# Fitting an antibody Fv to a charged face of PCu(A)C

This site on the copper chaperone PCu(A)C, from a Gammaproteobacteria bacterium, posed a problem of mixed chemistry. Its strands displayed hydrophobic side chains among glutamates and arginines. Covering nonpolar surface is generally favorable, but stripping water from the neighboring charges is costly unless they find new partners.

Target sequence: MKLLKYTVITLVFISDISLANLSLENSWVRAAPMNSTKMSAYGLLKNNTMSSFNLIRIEASGFKNTQIHQSQINKEIMSMKELKNFTIEANSEIELTPGGKHIMLQSPMKIFKIDDSVELLLFFESSYEEKVIRVNAPIKREAP

Starting Fv: VH: EVQLQESGTELVKPGASVKISCKASGYTSIIFDMHWVKQRPEQGLEWIGYIFMYTGTTKYNEKFKVKATLTADQSSSTAYMQLNSLTSEDSAVYFCKRRAWPRSPNLYWGQGTTLTVSS VL: DIELTQSPSSLSASLGGKVTITCKASQDENNLIGWYQHKPGKGPRLLIHYGDVLQPGIPSRFRGSGSGRDYSFSISNLEGGDIATYYCLQRGIEWTFGGGTKLEIK

Predicted structure:
């Protein structure tokens, strides 16, 4: 009882500390036809820290290049705009969605099937530190 | 604390190849980029490219895409840069650099490798 | 293809004086401009991050300012230890250095 009580208290404080971090929640990669030259990754990017971070680089397993894009619809014409700079403010979140901001994964080096995963490494930089987060994004037809 | 140790000074003939090394110590993770920079006294600093140590993925400045080949040995945390078909224009000091991590925002560089290409 | 135009290419100034260096980017890259000091025999040292953020351990007589495409860097109360070449650097996936400014102190 006493040891478990202190362990629970310790875990609660550790959990509080770990909530002050960067994350990409509910990440997924949209399934694409076998000959696609691009795929997209989505999820909820959260910054639970007191610092703003700039997303400076993304690595995706099995892809040659990555970019951050913004989808736009102007009078029924879909277009995409590369976002060269991407800042996530302190205590904020950004939704990466089909039809919105997303991670563009370019030049796949293998065929990705449903139930495969893509390892994503997101590189962030603030004024005083760098952080890298790692997530495994499952290949799905629709948002999980 | 992270330290970058480069290979020593090289004197080579035109047309030869050279392989410069940069060993990272004091940090056990290989999840980082190793950047390479060329410095000539009259031309300043030029970015050559980087290698991501974890996957071996590379990105090059287009000016150096044919001249330089970046490789890595993950087990020794060592990055390599091979320079081919050397000319006098390749005589320079070459620095390796990793991004600051995690508690030192000041970006530390290797000590530099002086390459002299003379006929 | 980002270009950085750094001015001037050289400066001469007196101890205790002030100098200003400018850096103009060909494209706006969200203030990813750093200012570096380079002394012979050492690697470059980051002084200013994100255009105006003074790095830990760097004296406040070093200052950066600017936004968008136009950036300035100044050194006040010049000391002999400030003799160096200074560079602006724009970082992203690719890196671009400015041409450098050699500082001499009389």
């Amino acid at each position: 009882m006493k040891l478990l009580k202190y362990t629970v208290i310790t875990l609660v404080f550790i959990s509080d500390i770990s909530l002050a971090n960067l994350s990409l929640e509910n990440s997924w990669v949209r399934a694409a036809p076998m000959n696609s030259t691009k795929m997209s990754a989505y999820g909820l990017l959260k910054n639970n820290t007191m610092s703003s971070f700039n997303l400076i680089r993304i690595e995706a397993s099995g892809f040659k290049n990555t970019q951050i894009h913004q989808s736009q619809i102007n009078k029924e014409i879909m277009s995409m705009k590369e976002l060269k700079n991407f800042t996530i403010e302190a205590n904020s979140e950004i939704e990466l969605t089909p039809g919105g901001k997303h991670i563009m994964l370019q030049s796949p080096m293998k065929i990705f099937k449903i139930d495969d995963s893509v390892e994503l490494l997101l590189f962030f930089e603030s004024s005083y530190e760098e952080k890298v987060i790692r997530v495994n994004a499952p290949i799905k037809r629709e948002a999980p | 604390e992270v330290q970058l140790q480069e290979s020593g000074t090289e004197l080579v003939k035109p047309g030869a190849s050279v392989k410069i090394s940069c060993k990272a110590s004091g940090y056990t993770s290989i999840i980082f980029d190793m950047h390479w920079v060329k410095q000539r006294p009259e031309q300043g600093l030029e970015w050559i490219g980087y290698i991501f140590m974890y996957t071996g993925t590379t990105k090059y400045n287009e000016k150096f895409k044919v001249k330089a080949t970046l490789t890595a040995d993950q087990s020794s945390s060592t990055a390599y840069m091979q320079l081919n078909s050397l000319t006098s224009e390749d005589s320079a000091v070459y620095f390796c650099k990793r991004r600051a991590w995690p508690r030192s925002p000041n970006l530390y560089w290797g000590q530099g490798t002086t390459l002299t290409v003379s006929s | 293809d980002i270009e950085l135009t750094q001015s001037p290419s050289s400066l001469s100034a007196s101890l205790g004086g002030k100098v200003t260096i400018t850096c103009k980017a060909s494209q706006d890259e969200n203030n990813l401009i750093g200012w570096y000091q380079h002394k012979p025999g050492k690697g470059p040292r980051l002084l200013i991050h994100y255009g105006d953020v003074l790095q830990p351990g760097i004296p406040s007589r070093f200052r950066g300012s600017g936004s968008g495409r136009d950036y300035s860097f100044s050194i006040s109360n010049l000391e002999g230890g400030d003799i160096a070449t200074y560079y602006c650097l724009q970082r992203g996936i690719e890196w671009t250095f400015g041409g450098g400014t050699k500082l001499e102190i009389k």

All structures were generated computationally, and effects on binding were predicted from them, not measured. At each step, a script made a replacement in the template, meaning the best design so far. Binder residues are labeled VH or VL, and numbering runs sequentially along each chain instead of following an antibody scheme.

## CDR-L1 and CDR-H1

The first step made VL Leu32Met in CDR-L1, where the leucine grazed target Asn54 and Asn85. The replacement was predicted to be neutral and was not kept. Methionine brushed the same residues, while VH Trp101 moved its packing from target Glu130 to Tyr128. A more flexible nonpolar chain apparently offered these polar neighbors nothing new.

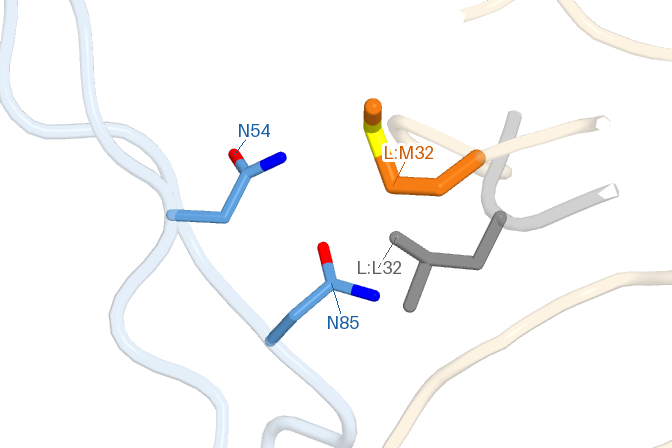
VL Leu32Met beside target Asn54 and Asn85, with the old side chain in gray, the new one in orange and target residues in blue. In every panel, a dashed line is a polar contact in that particular model; the text goes by what most predictions agree on, which may be fewer bonds.

VH Asp33Gln replaced a CDR-H1 aspartate that formed a salt bridge with target Arg57. It was predicted to impair binding, so the template stood. The variant could not be placed reliably on the target, leaving its contacts unknown. Glutamine is longer and uncharged, and losing the ion pair was a plausible cause.

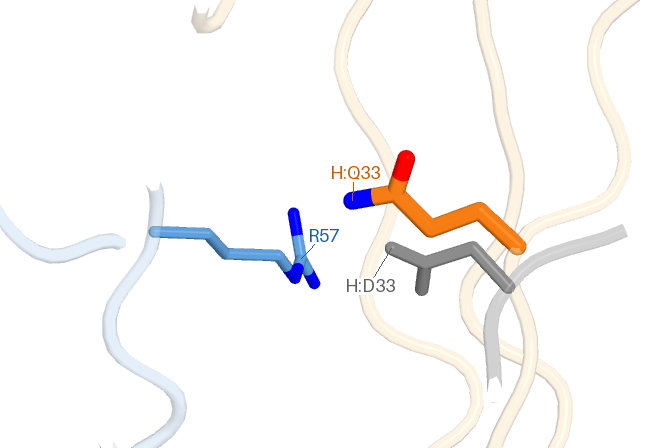
VH Asp33Gln with target Arg57.

## The CDR3 loops and CDR-L1

In CDR-H3, VH Ala100Arg lengthened a side chain that only just reached target Glu130. Predicted binding was essentially unchanged, and alanine stayed. The arginine packed against Glu130 and made a backbone hydrogen bond with it. VH Trp101 also gained a backbone bond with Glu130, and VH Tyr54 a hydrogen bond to target Glu119, but VH Tyr50 lost its bond to target Arg57. Gains and costs may have cancelled.

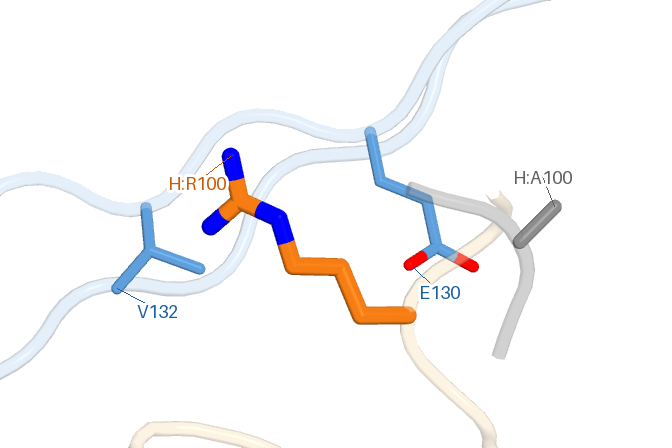
VH Ala100Arg near target Glu130 and Val132, with the old binder overlaid on the new pose.

VL Leu32Val returned to the leucine lying loosely beside target Asn54 and Asn85. It was expected neither to help nor to hurt, and was dropped. Valine kept those marginal contacts. Elsewhere, VL Gln55 gained a hydrogen bond to the backbone of target Ser127, and VL Arg91 a salt bridge to target Glu130, without net benefit. The shape of a nonpolar residue here seemed to matter little.

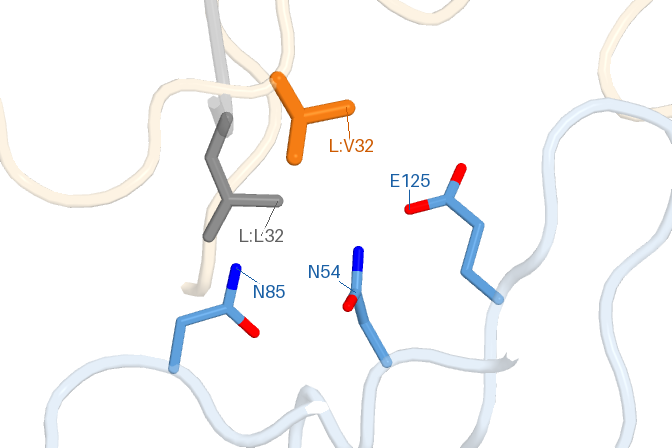
VL Leu32Val with target Asn54, Asn85 and Glu125.

VL Ile93Leu moved the branch point of a CDR-L3 side chain that lightly touched target Ile56 and Thr66. This was predicted to be neutral, leaving the template as it was. Leucine skimmed target Glu82 instead, probably trading one weak contact for another.

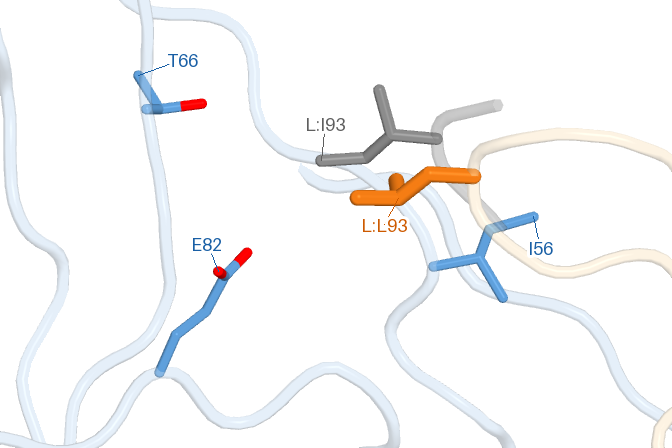
VL Ile93Leu among target Ile56, Thr66 and Glu82.

VH Trp101Arg put a cation in place of the CDR-H3 indole that rested on target Glu130. The variant was predicted to bind about as well as the template and was not adopted. It took a different pose, with the arginine forming a salt bridge to target Glu125. The ion pair may have offset lost packing, although the new pose complicated the comparison.

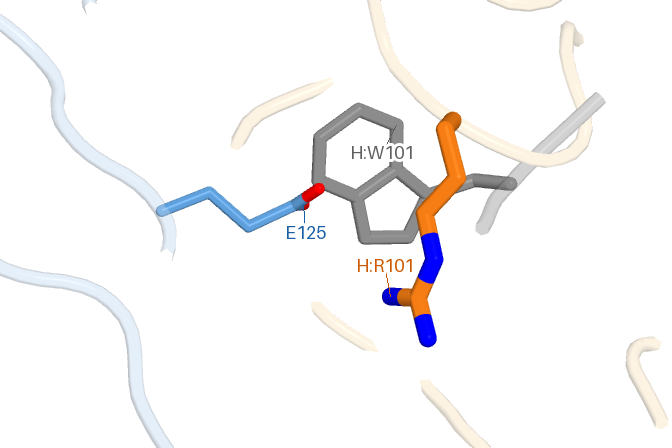
VH Trp101Arg and target Glu125, with the old binder superposed on the new pose.

## CDR-L2 and CDR-H1

VL Val53Lys changed a CDR-L2 valine that lay against the target loop residues Ser127 and Tyr128. It was predicted to boost binding greatly, and the variant became the template.

The lysine itself held no persistent contact, but the pose shifted. In CDR-H2, VH Tyr54 gained packing and a hydrogen bond with target Glu119, and VH Thr55 bonded to target Glu59. The hydrogen bond from VH Tyr50 to target Arg57 disappeared, as did the packing of VL Asn30 on target Asn85 and of VL His49 on target Ser127. Positive charge may have suited this glutamate-rich face from a distance, or removing valine may have let the Fv settle differently.

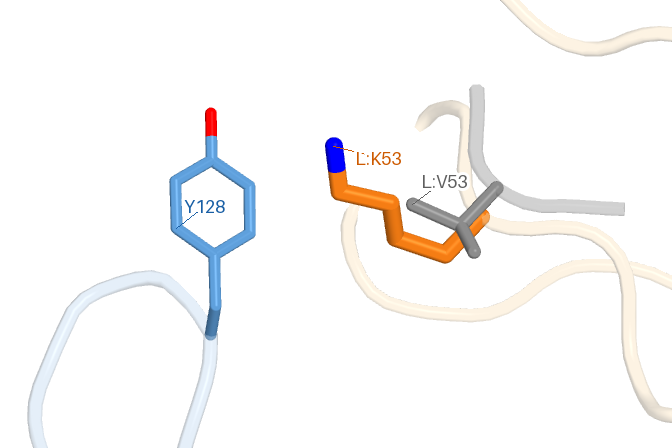
VL Val53Lys near target Tyr128, with the old binder overlaid on the new pose.

On this template, VH Asp33Gly removed the side chain paired with target Arg57. It was predicted to be strongly deleterious and was discarded. No dependable pose emerged. As with glutamine, the missing negative charge was a likely cause, and glycine may also have loosened the loop.

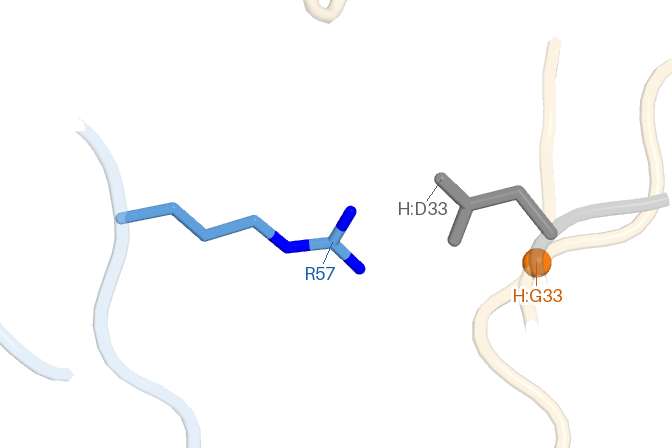
VH Asp33Gly and target Arg57, with the variant placed on the earlier design's pose.

VH Asp33Glu lengthened the same salt-bridging side chain by a methylene group. The variant was predicted to bind far worse, so aspartate remained. Glutamate still paired with target Arg57 and packed against it, but the pose shifted and VH Tyr54 lost its hold on target Glu119. New salt bridges from VH Arg99 and VL Arg91 to target Glu125 did not compensate, nor did a hydrogen bond from VL Tyr50 to target Asn54. The position seemed to need a particular reach as well as a charge.

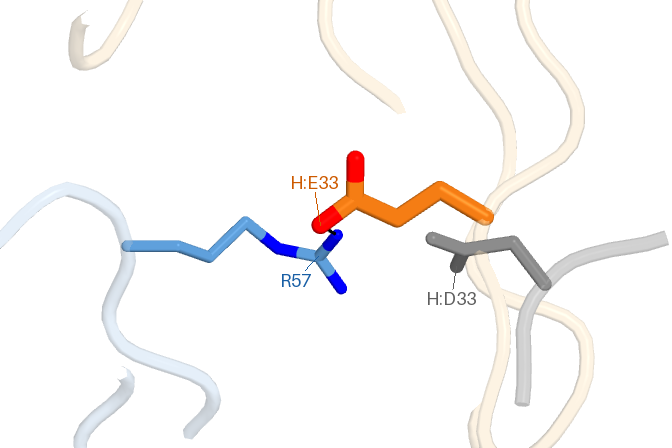
VH Asp33Glu beside target Arg57.

VL Tyr50Met replaced a CDR-L2 ring that, in this template, made only glancing contact with target Glu130. It was predicted to diminish binding sharply and was rejected. The modelled complex was too uncertain to interpret, and the tyrosine's slight contact did not explain the loss. Its ring may have supported the surrounding loops.

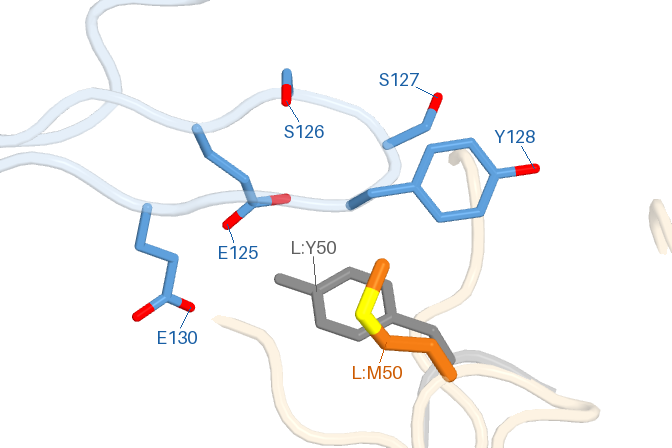
VL Tyr50Met near target Glu125, Ser126, Ser127, Tyr128 and Glu130, with the variant placed on the earlier design's pose.

## The VH loops over the target's strands

VH Thr57Ser removed a methyl group from a CDR-H2 residue that both packed against target Glu59 and hydrogen-bonded to it. This was predicted to improve binding and was carried forward. Serine kept the hydrogen bond without the packing, suggesting that the hydroxyl was the useful part and that the methyl crowded the carboxylate.

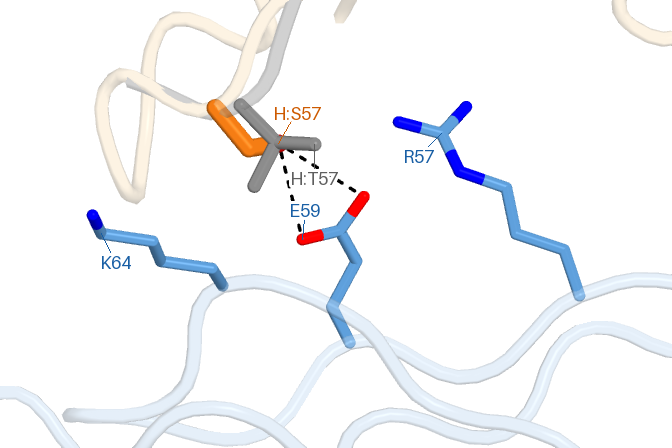
VH Thr57Ser with target Arg57, Glu59 and Lys64.

VH Ile31Leu altered a CDR-H1 residue at the fringe of target Leu121 and Arg134. It was expected to hurt binding badly, and isoleucine was retained. Leucine grazed target Val132 in a shifted pose. VH Tyr54 let go of target Glu119, and VH Pro102 of target Glu130, while VH Arg99 gained a salt bridge to target Glu125 and VL Tyr50 packed against target Ser126. Isoleucine's branching near the backbone may have helped to set the loop's shape.

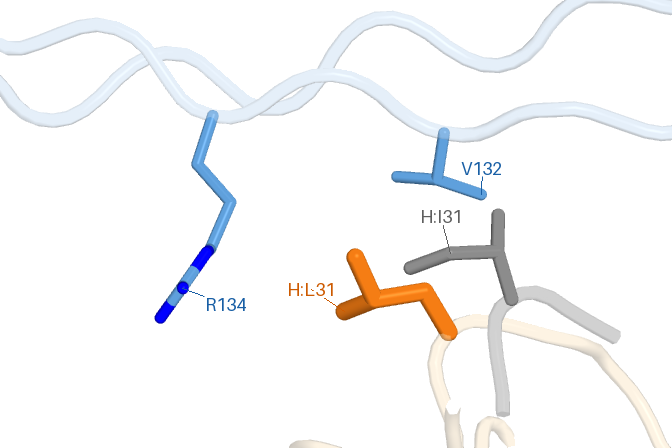
VH Ile31Leu near target Val132 and Arg134, with the old binder superposed on the new pose.

## The VL edge of the interface

VL Leu32Arg replaced the CDR-L1 leucine, which by now sat just within reach of target Glu125. It was predicted to be beneficial and joined the template. Arginine packed against Glu125 and formed a salt bridge with it. A complementary charge probably supplied what methionine and valine could not, although those were tried on an earlier template.

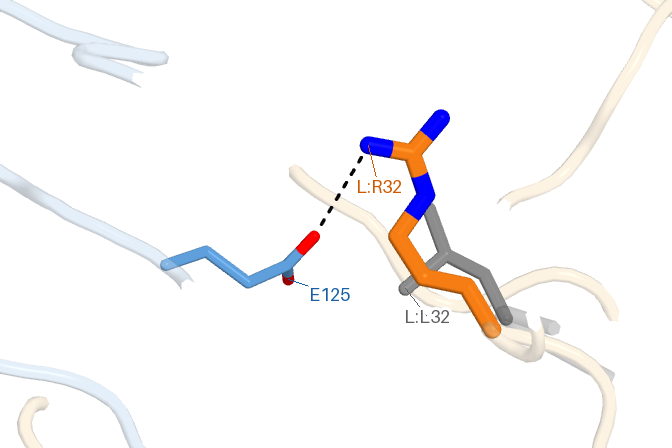
VL Leu32Arg beside target Glu125.

VL Lys53Thr shortened the CDR-L2 lysine, which now brushed target Tyr128. It was predicted to impair binding severely, so lysine stayed. Threonine touched Tyr128 just as lightly, but VH Pro102 lost its packing and VH Arg103 its backbone hydrogen bond with target Glu130. Meanwhile, VH Arg99 paired with target Glu125, and VL Tyr50 packed against target Ser127. Threonine and valine are both uncharged and beta-branched, and either trait might explain why they trailed lysine.

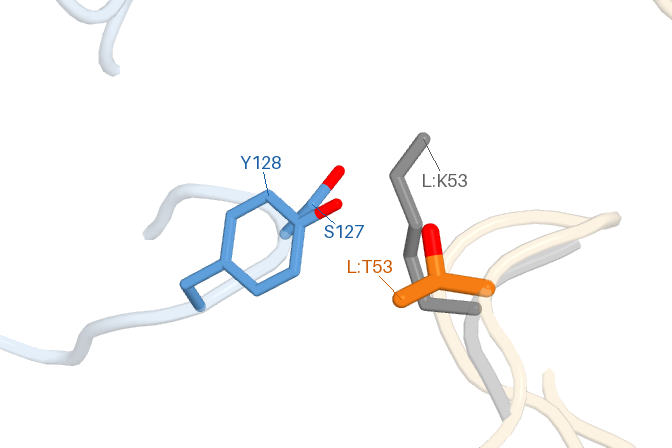
VL Lys53Thr near target Ser127 and Tyr128, with the old binder overlaid on the new pose.

VL Glu29Ile exchanged a CDR-L1 acid that had no lasting target contact in this template. It was predicted to be neutral and was not kept. Isoleucine found no partner either, so the position probably lay outside the working interface. Making the Fv more positive was evidently not enough in itself.

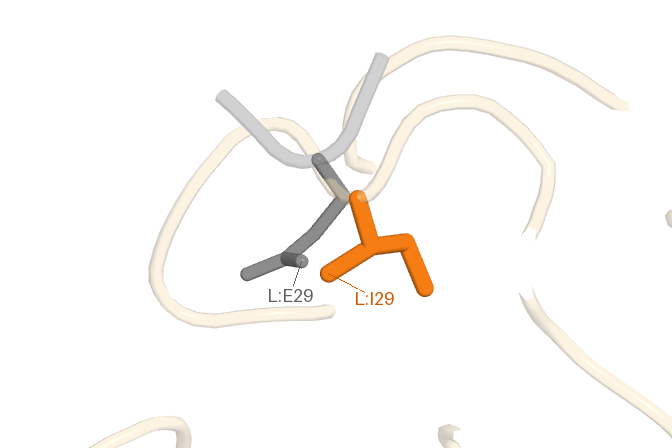
VL Glu29Ile, with no target residue near enough to be drawn.

## The VH contacts with target Arg57 and Glu130

VH Asp33Asn swapped the carboxylate facing target Arg57 for an amide of nearly the same size. The variant was predicted to bind much worse and was set aside. It yielded no trustworthy pose. Since asparagine preserved the length and glutamate the charge, the series suggested that both were needed together.

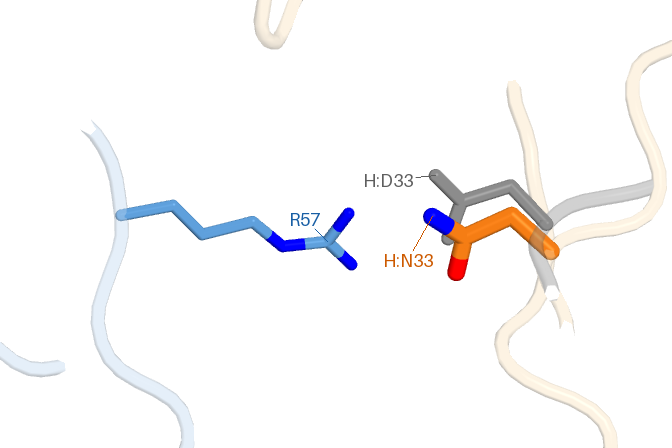
VH Asp33Asn and target Arg57, with the variant placed on the earlier design's pose.

VH Arg99Ser truncated a CDR-H3 arginine that formed a salt bridge with target Glu130. It was predicted to diminish binding greatly, and the template was unchanged. Serine made no stable contact, and VL Ile93 lost its packing on target Arg57. VH Trp101 gained packing on target Val132, and VL Tyr50 on target Glu125, but these apparently could not replace the ion pair.

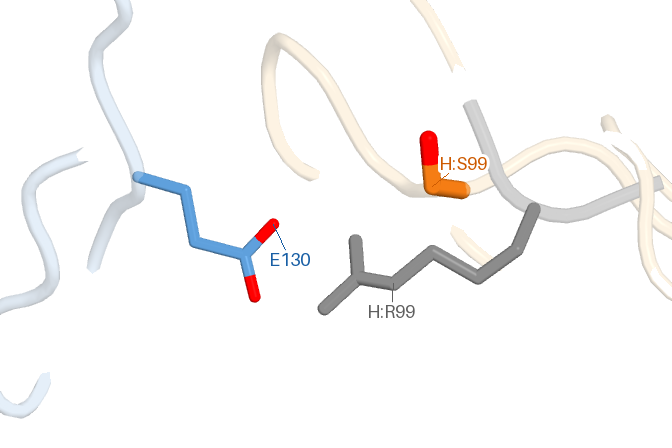
VH Arg99Ser with target Glu130.

## The whole interface

The best design carried VL Leu32Arg/Val53Lys and VH Thr57Ser, and was predicted to bind far better than the starting Fv, with a confidently modelled interface.

Final Fv: VH: EVQLQESGTELVKPGASVKISCKASGYTSIIFDMHWVKQRPEQGLEWIGYIFMYTGSTKYNEKFKVKATLTADQSSSTAYMQLNSLTSEDSAVYFCKRRAWPRSPNLYWGQGTTLTVSS VL: DIELTQSPSSLSASLGGKVTITCKASQDENNRIGWYQHKPGKGPRLLIHYGDKLQPGIPSRFRGSGSGRDYSFSISNLEGGDIATYYCLQRGIEWTFGGGTKLEIK

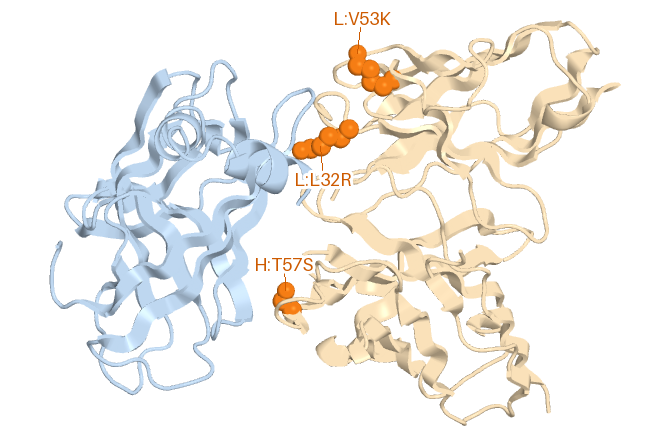
The final complex, with the target in pale blue, the binder in pale orange and side chains that differ from the start as orange spheres.

The predictions favored well-placed complementary charges: aspartate at VH 33 for target Arg57, arginine at VH 99 for target Glu130, and arginine at VL 32 for target Glu125. They also favored a small hydroxyl side chain at VH 57 for target Glu59, and lysine at VL 53 despite its scant direct contact.

In the final model, aromatic rings covered the hydrophobic patch, with VH Phe52 on target Leu121 and Phe123, VH Tyr54 on target Leu121, and VH Trp101 on target Ile56 and Phe123. Around them, VH Tyr54, Thr55 and Arg103 gave polar partners to target Glu119, Glu59 and Glu130, respectively. Of these binder residues, only VH Trp101 was varied, with no predicted change on the starting template.

Nonpolar swaps at VL 32 and VL 93 brought no predicted gain. The predictions argued against changing the length or charge of VH Asp33, stripping the charged side chains from VH Arg99 or VL Lys53, and treating VH Ile31 or VL Tyr50 as expendable because they touched the target so lightly.